# Minibinder design against a diatom glutaredoxin domain-containing protein

A histidine on a surface loop is the most distinctive residue of this site on a glutaredoxin domain-containing protein from Bacillariophyta (diatoms). A methionine and a cluster of arginines lie nearby. All structures and binding outcomes described here are predictions from modeled target–binder complexes, not measurements.

Target sequence: MSEAKKLIVLVSNGCHDRTQSSNQEKAQSWFLSRKVPMIIVDGMDANQREKRNELFEISGIRGNYPQFFFEDKEGSISFFGSFEKIEQLNETSGLPAEVLAQHPEIETWEKVFGSVVESFE

Starting binder, 87 residues: QNDSDYTQLIYDFPDIEKGIYAEVTAFIDKNGKVVRFKLKIIGTDYVIEFSPSELDDFYLSGGLSEKSLRKLRRILKREYRRLKRLQ

Structure prediction before any mutation:
């Protein structure tokens, strides 16, 4: 069982790269359809510039959207991955249960996002 | 005037030219009017500021090819028109 955590999604509505724009739309759609709550940080909003820069420092990746982070109850933020990581988890969510039971090393959507909450109690 | 007096929107161009990342900030006054743009090439000292009246002819010496600069002008004119419709 995993401790509760928040999902931070770094995007930019001002990003002029077709692949990145498509990727951030896809990822948000997958989270919404599975009812995983997201804290959106939008790099287009200069009021969030300081938060955006903090996230870039944590990931070591500047300007490659989207990026995904977890925040724990203590407010500590860790980098989880870029779009490719989310895409991999989305694909493995369709594997049969017996396959997953035989391969516990496979990281699954539920194992990763099942403890994500909108707010801490 | 102080930059904090404006609403700012940040546009990212991660590959405006191969290996070149441009960032453009639009500055919007309290009436919703865009008054200024700031173009920066990330990782360099190339920075310019210009007004919406200069969208057809702003120039950045040595920071971008002419083809890339024309592309940037075209995209920023489109974004400027979108912002004007919202004011």
């Amino acid at each position: 069982m995993s401790e509760a955590k928040k999902l931070i999604v770094l995007v930019s509505n001002g990003c002029h790269d077709r692949t990145q724009s498509s990727n951030q739309e896809k990822a948000q759609s997958w989270f919404l359809s599975r009812k995983v709550p997201m804290i959106i940080v939008d790099g287009m909003d200069a009021n969030q510039r300081e938060k955006r820069n903090e996230l870039f420092e944590i990931s070591g990746i500047r300007g490659n959207y989207p990026q995904f982070f977890f925040e724990d109850k203590e407010g500590s933020i860790s980098f989880f991955g870029s779009f490719e990581k989310i895409e991999q988890l989305n694909e493995t969510s369709g594997l049969p249960a017996e396959v997953l039971a035989q391969h516990p090393e496979i990281e699954t959507w539920e194992k990763v996002f099942g403890s994500v909450v909108e707010s801490f109690e | 005037q102080n930059d904090s007096d404006y609403t700012q929107l940040i546009y990212d161009f991660p590959d405006i030219e191969k290996g070149i990342y441009a960032e453009v900030t639009a500055f919007i006054d309290k009436n919703g009017k865009v008054v200024r743009f700031k173009l920066k090439i990330i990782g360099t000292d190339y920075v310019i500021e210009f007004s919406p009246s200069e969208l057809d002819d702003f120039y950045l010496s040595g920071g971008l090819s002419e083809k890339s600069l024309r592309k940037l002008r075209r995209i920023l004119k489109r974004e400027y028109r979108r912002l004007k419709r919202l004011q």

In the starting model, the binder's first strand ran along the target. Binder Ile10 formed backbone hydrogen bonds with target Met44, as did binder Asp12 with target Gly14 and His16. Binder Tyr11, Phe13, Ile75 and Glu79 surrounded His16, while binder Glu23 faced the arginines.

Every replacement was made in the binder, and each trial was compared with the parent sequence, the best design up to that point.

## Trial 1: Ile10→Leu + Tyr21→Glu + Arg78→Met

With Ile10→Leu + Tyr21→Glu + Arg78→Met, the binder was less likely to bind, by the model, and the parent sequence stayed. Ile10 had both paired with the backbone of target Met44 and packed against Met44, Ala46 and Arg49. Tyr21, in a loop, had rested on target Gly63, and helical Arg78 had grazed His16. None of the new residues held a steady contact.

The binder shifted, losing the backbone bonds from its Asp12 to target Gly14 and His16, along with Tyr11's packing on His16. Leucine favors strands less than the β-branched isoleucine, which may have mattered, but the replacements were not separated.

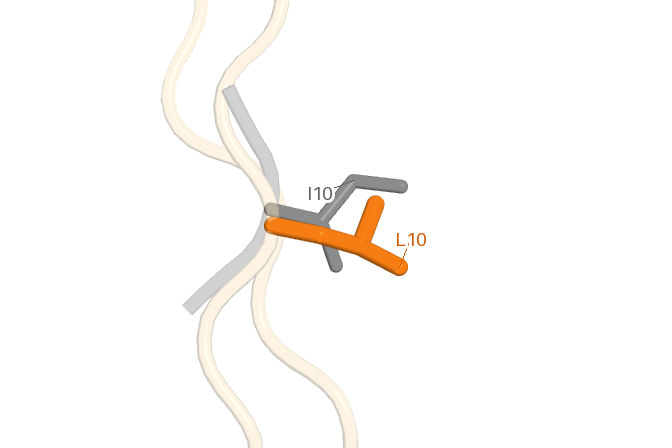
Ile10→Leu, with the old binder laid onto the new pose and no target residue near enough to draw; close-ups show the old side chain in gray, the new in orange and target residues in blue. These views use one predicted model apiece and draw its polar contacts as dashes; the discussion ignores those that don't recur across predictions.

## Trial 2: Gln8→Ile

Gln8→Ile was expected to reduce affinity sharply and was dropped. Gln8, on the first strand, had only brushed target Met44, Ala46 and Arg49, yet the variant could not be placed on the target with confidence. Such light contacts do not explain so large an effect, though a polar side chain may suit the neighborhood of Arg49 better than a hydrocarbon.

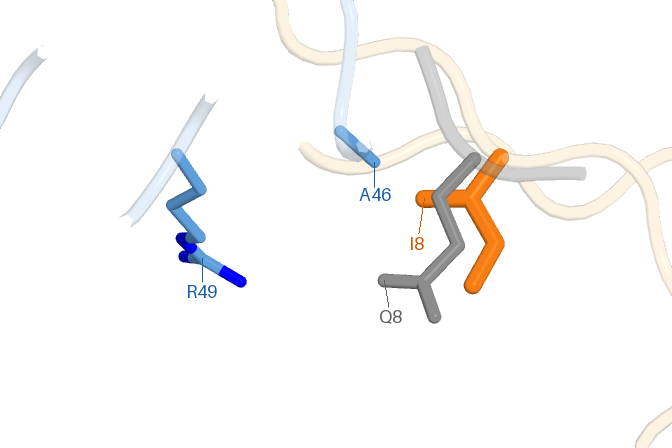
Gln8→Ile beside target Ala46 and Arg49.

## Trial 3: Ile10→Ala

The model made Ile10→Ala far less likely to bind, so isoleucine remained. No reliable binding arrangement emerged. Alanine can form the same backbone bonds, but its methyl group offers little to pack against target Met44, Ala46 and Arg49. Together with trial 1, this suggested that the position needed both bulk and a shape suited to a strand.

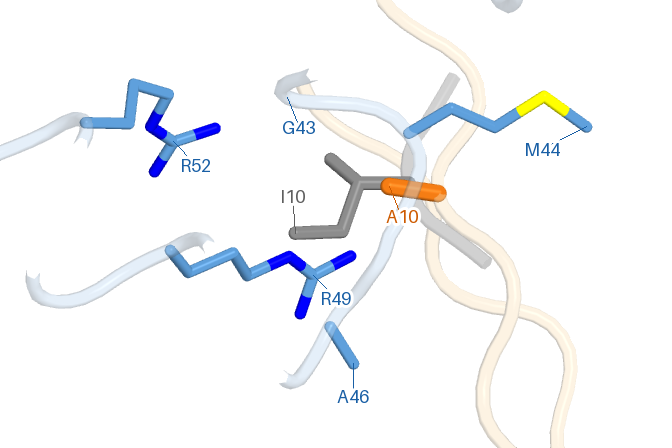
Ile10→Ala with target Gly43, Met44, Ala46, Arg49 and Arg52.

## Trial 4: Asp15→Asn

Asp15→Asn was expected to enhance affinity, and the variant became the parent sequence. Binder Asp15, in the loop after the first strand, had made no lasting contact, whereas Asn15 lightly touched target Asp17. The amide keeps aspartate's size without its negative charge, so it may have relieved repulsion between the two acids.

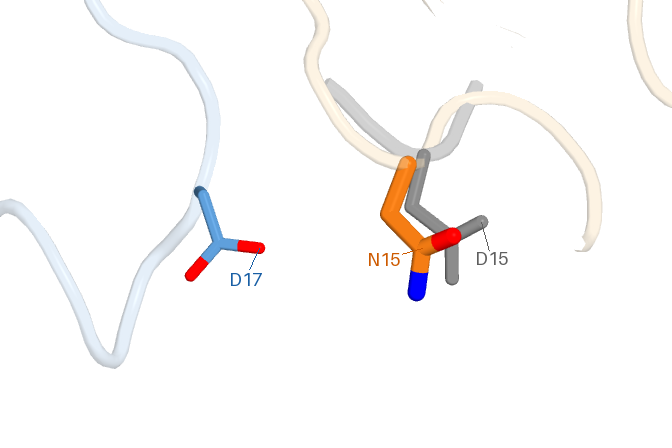
Asp15→Asn next to target Asp17.

## Trial 5: Glu79→Leu

Glu79→Leu left the binder much less likely to bind, by the model, and was not kept. From the binder's helix, Glu79 had hydrogen-bonded to target His16 and packed against it. Leucine cannot make that bond and had no stable contact.

Binder Tyr11 also left His16, and Asp12 lost its backbone bonds to target Gly14 and His16. Asp12 instead met target Arg52 and Gly63, and binder Thr25 bonded to Arg49, without making up the loss. Glu79 appeared to help hold the histidine loop against the strand.

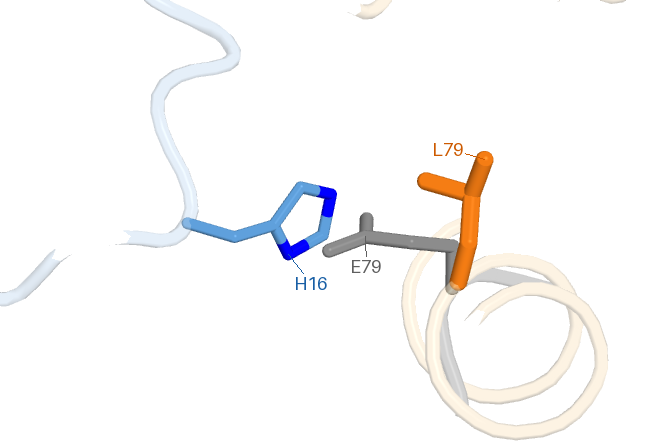
Glu79→Leu and target His16, with the old binder laid onto the new pose.

## Trial 6: Glu79→Asp

A reduction in affinity was expected for Glu79→Asp, leaving the parent sequence unchanged. Aspartate kept the hydrogen bond to target His16 but not the packing. Binder Glu23 and Ile42 both lost target Arg62, while Asp12 gained contacts with target Ser12 and Cys15, and Thr25 with Arg49.

The penalty was milder than with leucine. Keeping the carboxylate probably helped, but reaching His16 with a shorter side chain may have strained the fit elsewhere.

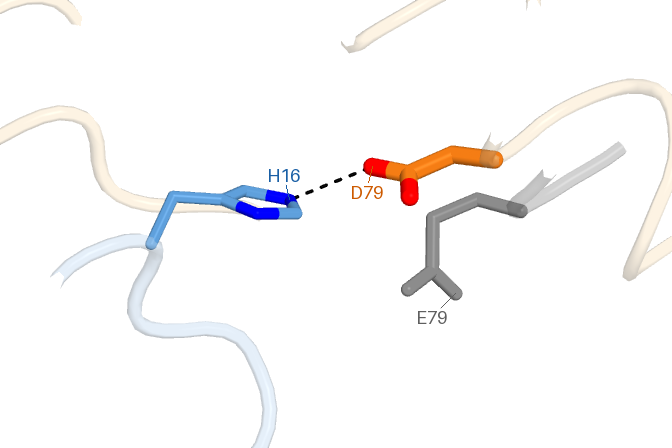
Glu79→Asp beside target His16.

## Trial 7: Leu60→Val

The Leu60→Val variant was more likely to bind, by the model, and took over as the parent sequence. Neither residue at this loop position had a steady contact with the target, so the interface offered no explanation. An effect on the binder's own fold was possible.

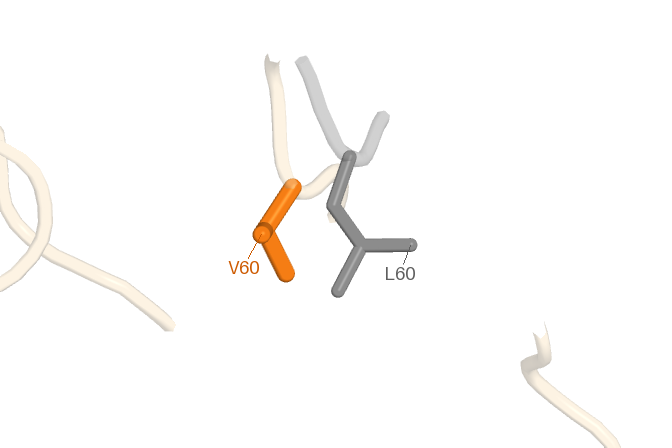
Leu60→Val, with no target residue close enough to draw.

## Trial 8: Lys30→Glu

Lys30→Glu left the expected affinity about the same and was not adopted. This loop position made no lasting target contact with either side chain, consistent with its tolerance of a charge reversal.

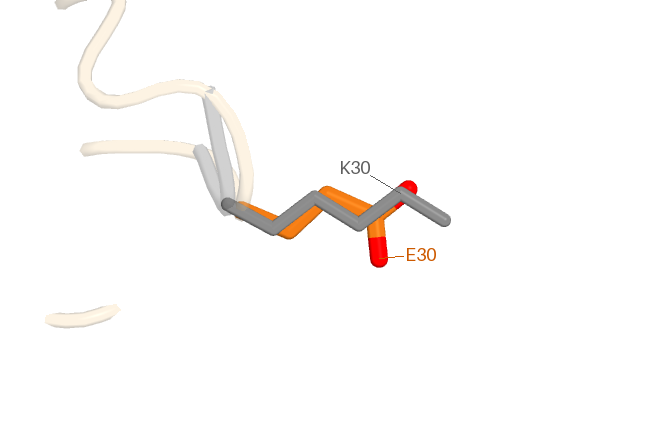
Lys30→Glu, with no target residue within drawing range.

## Trial 9: Leu9→Phe + Lys30→Glu + Lys40→Glu

Together, Leu9→Phe + Lys30→Glu + Lys40→Glu were expected to enhance affinity, and all entered the parent sequence. Phe9, on the first strand, packed against target Met44 as leucine had. Positions 30 and 40, the latter on the third strand, had no steady target contact before or after.

Aromatic rings pair well with methionine's sulfur, and a less positive binder might suit an arginine-rich site. Lys30→Glu had made little difference alone, but the contributions of Phe9 and Glu40 could not be told apart.

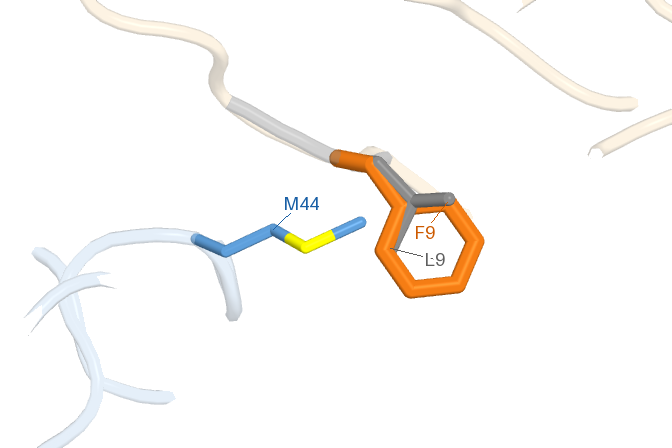
Leu9→Phe against target Met44.

## Trial 10: Arg78→Thr

After Arg78→Thr, the binder was about as likely to bind as before, by the model, and arginine stayed. Threonine gave up the arginine's glancing contact with target His16. That contact seemed dispensable, which pointed toward the other replacements as the source of the loss in trial 1.

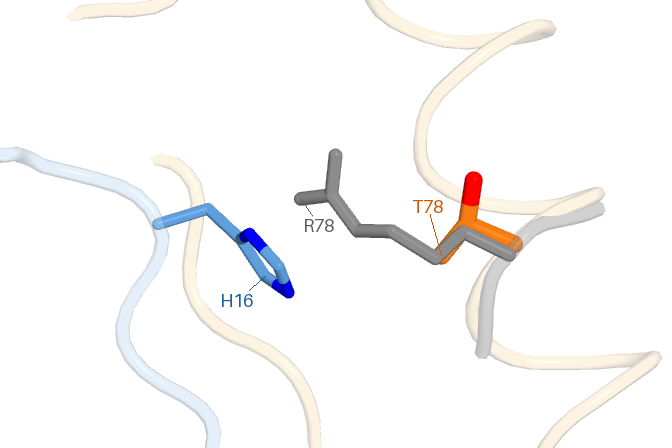
Arg78→Thr near target His16.

## Trial 11: Phe9→Gln

A large drop in affinity was expected from Phe9→Gln, which was discarded. Glutamine still packed on target Met44, but binder Tyr11 no longer did. Leucine and phenylalanine had both served at position 9, so the methionine probably favored a nonpolar neighbor over an amide that prefers water.

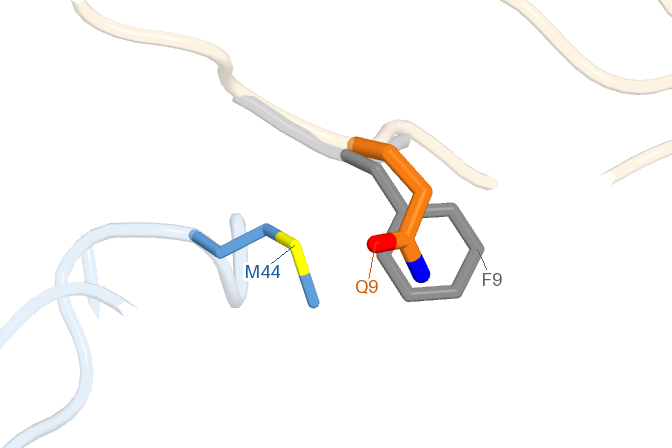
Phe9→Gln against target Met44.

## Trial 12: Pro14→Ala + Glu23→Gln + Ile42→Lys

Pro14→Ala + Glu23→Gln + Ile42→Lys made binding far less likely, by the model, and none was carried forward. Binder Pro14, in a loop, had packed on target Cys15 and Asp17, whereas alanine only skimmed Arg62 and Gly63. Glu23, on the second strand, had formed salt bridges with target Arg49, Arg52 and Arg62, but neutral glutamine merely grazed Arg49 and Arg52. Loop residue Ile42 had lain against Arg62, and lysine made no steady contact.

The binder moved: its Asp12 exchanged the backbone bonds to target Gly14 and His16 for contacts with Arg52, Gly63 and Tyr65, and Tyr11 left His16. Removing an acid and adding a base near arginines was plausibly unfavorable, as was losing proline's rigidity, but no single cause was isolated.

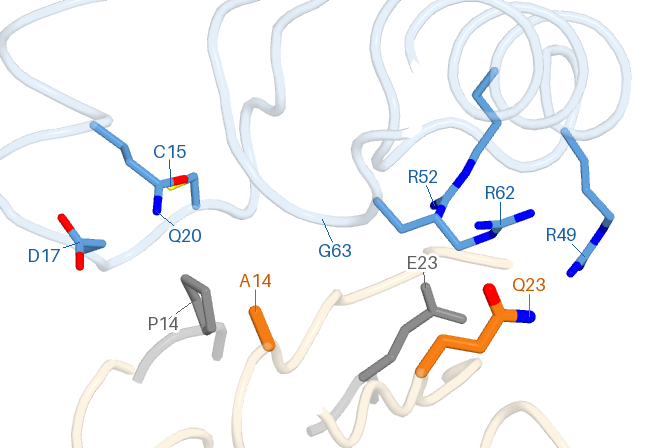
Glu23→Gln and Pro14→Ala with target Cys15, Asp17, Gln20, Arg49, Arg52, Arg62 and Gly63.

## Trial 13: Phe13→Tyr

Phe13→Tyr was expected to reduce affinity greatly, so phenylalanine was retained. Both rings packed on target His16 from the first strand, and the contacts did not account for the difference. The added hydroxyl may have been crowded or buried without a partner.

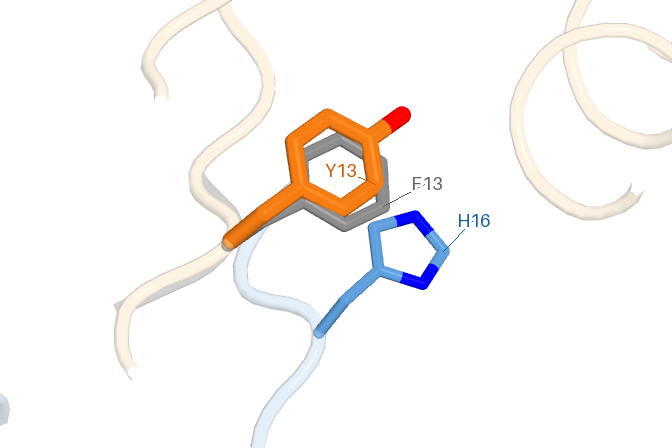
Phe13→Tyr against target His16.

## Trial 14: Glu79→Tyr

By the model, Glu79→Tyr was much less likely to bind and did not replace the parent sequence. Tyrosine still packed on target His16 and hydrogen-bonded to the backbone of Gly14 and His16. However, binder Asp12 lost its backbone pairing with Gly14, despite new bonds to His16, Arg52 and Tyr65. Binder Tyr11 lost His16, and Gln8 lost a hydrogen bond to target Arg49.

The bulky ring may have competed with the strand for the histidine loop. Of the residues tried here, only glutamate combined a negative charge with enough reach.

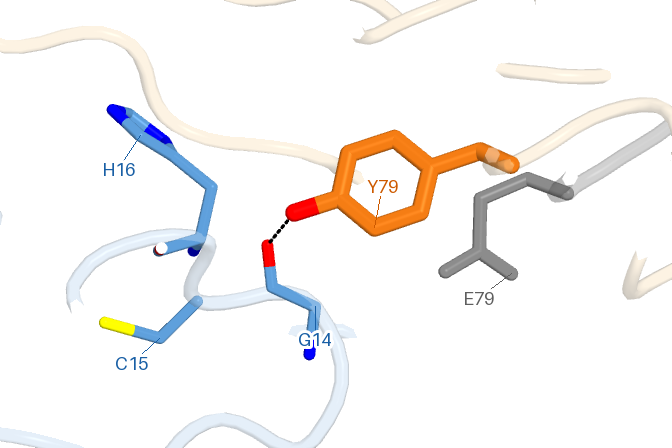
Glu79→Tyr with target Gly14, Cys15 and His16.

## Trial 15: Glu23→Asp

Expected affinity fell steeply with Glu23→Asp, and glutamate stayed. Aspartate kept the salt bridge to target Arg52 but lost those to Arg49 and Arg62. Binder Gln8 also lost its bond to Arg49, and Pro14 came off target Asp17, while Asp12 picked up Arg52 and Tyr65. Since the charge was unchanged, glutamate's extra length was probably what let it span the arginine cluster.

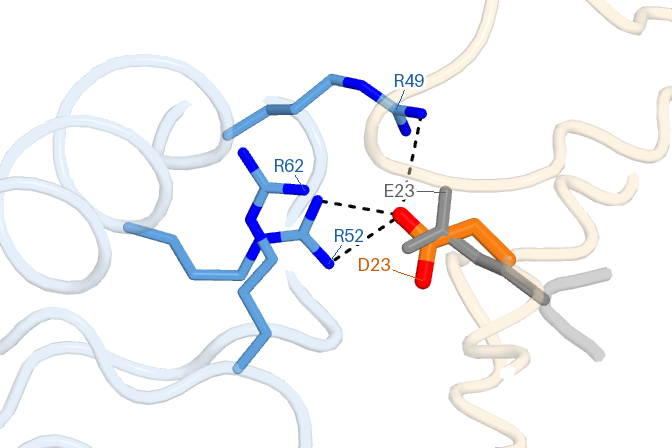
Glu23→Asp among target Arg49, Arg52 and Arg62.

## Trial 16: Tyr11→Phe

Tyr11→Phe brought no appreciable change in expected affinity, and the parent sequence kept tyrosine. This first-strand residue still packed on target Gly14 and Met44, though no longer on His16. Both the hydroxyl and that histidine contact seemed expendable, so losing the contact was unlikely to explain the earlier setbacks by itself.

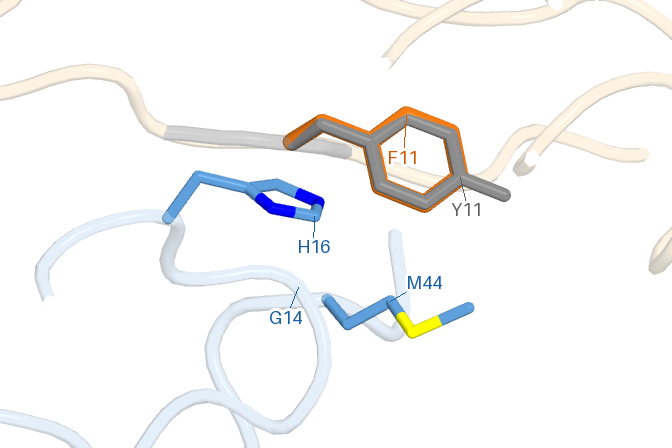
Tyr11→Phe with target Gly14, His16 and Met44.

## Trial 17: Ile75→Phe

With Ile75→Phe, the model judged binding far less likely, and the replacement was rejected. Phenylalanine packed on target His16 from the helix, as isoleucine had, but binder Glu79 lost its hydrogen bond to the histidine. Binder Tyr11 left His16 and Pro14 left Asp17, while Asp12 gained a bond to target Tyr65. The larger ring probably crowded the space around His16.

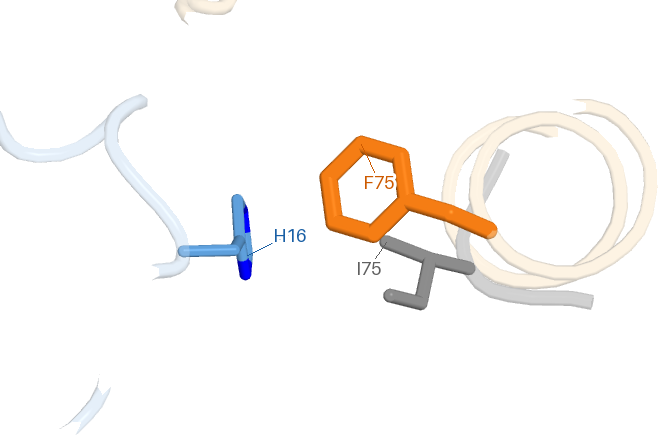
Ile75→Phe against target His16.

## The resulting design

The best design came from trial 9 and carried Leu9→Phe + Asp15→Asn + Lys30→Glu + Lys40→Glu + Leu60→Val. By the model, it was far more likely to bind than the starting binder, and its interface was predicted with confidence.

Final sequence: QNDSDYTQFIYDFPNIEKGIYAEVTAFIDENGKVVRFKLEIIGTDYVIEFSPSELDDFYVSGGLSEKSLRKLRRILKREYRRLKRLQ

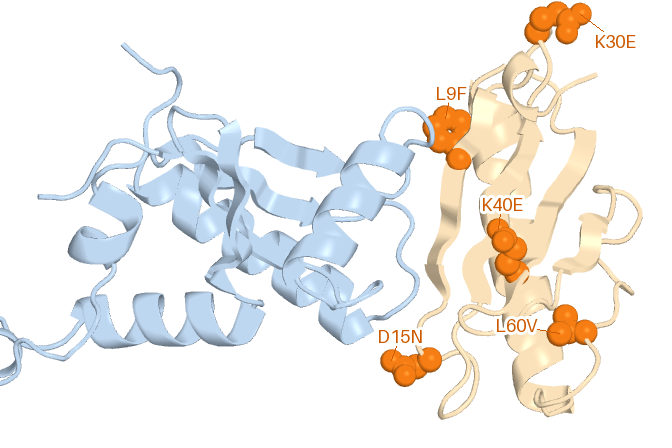
The whole final complex, with the target in pale blue, the binder in pale orange and side chains that differ from the start as orange spheres.

## What the predictions favored

The predictions favored a binder strand making backbone bonds from Ile10 to target Met44 and from Asp12 to target Gly14 and His16. Along it, they preferred polar glutamine at position 8, a large nonpolar residue at 9 and isoleucine at 10. Either tyrosine or phenylalanine served at 11.

Target His16 called for a close fit from binder Phe13, Ile75 and a hydrogen-bonding Glu79. The target's arginines were best met by a full-length glutamate at binder position 23, and neutral asparagine at 15 suited target Asp17. Binder Pro14, Tyr21 and Ile42 added packing but were never tested alone, while positions 30 and 78 tolerated change.

The modeled outcomes argued against shortening either key glutamate, adding bulk around His16, placing a polar residue at position 9 or trimming Ile10. New contacts elsewhere did not compensate in any variant that lost Asp12's backbone pairing with the histidine loop.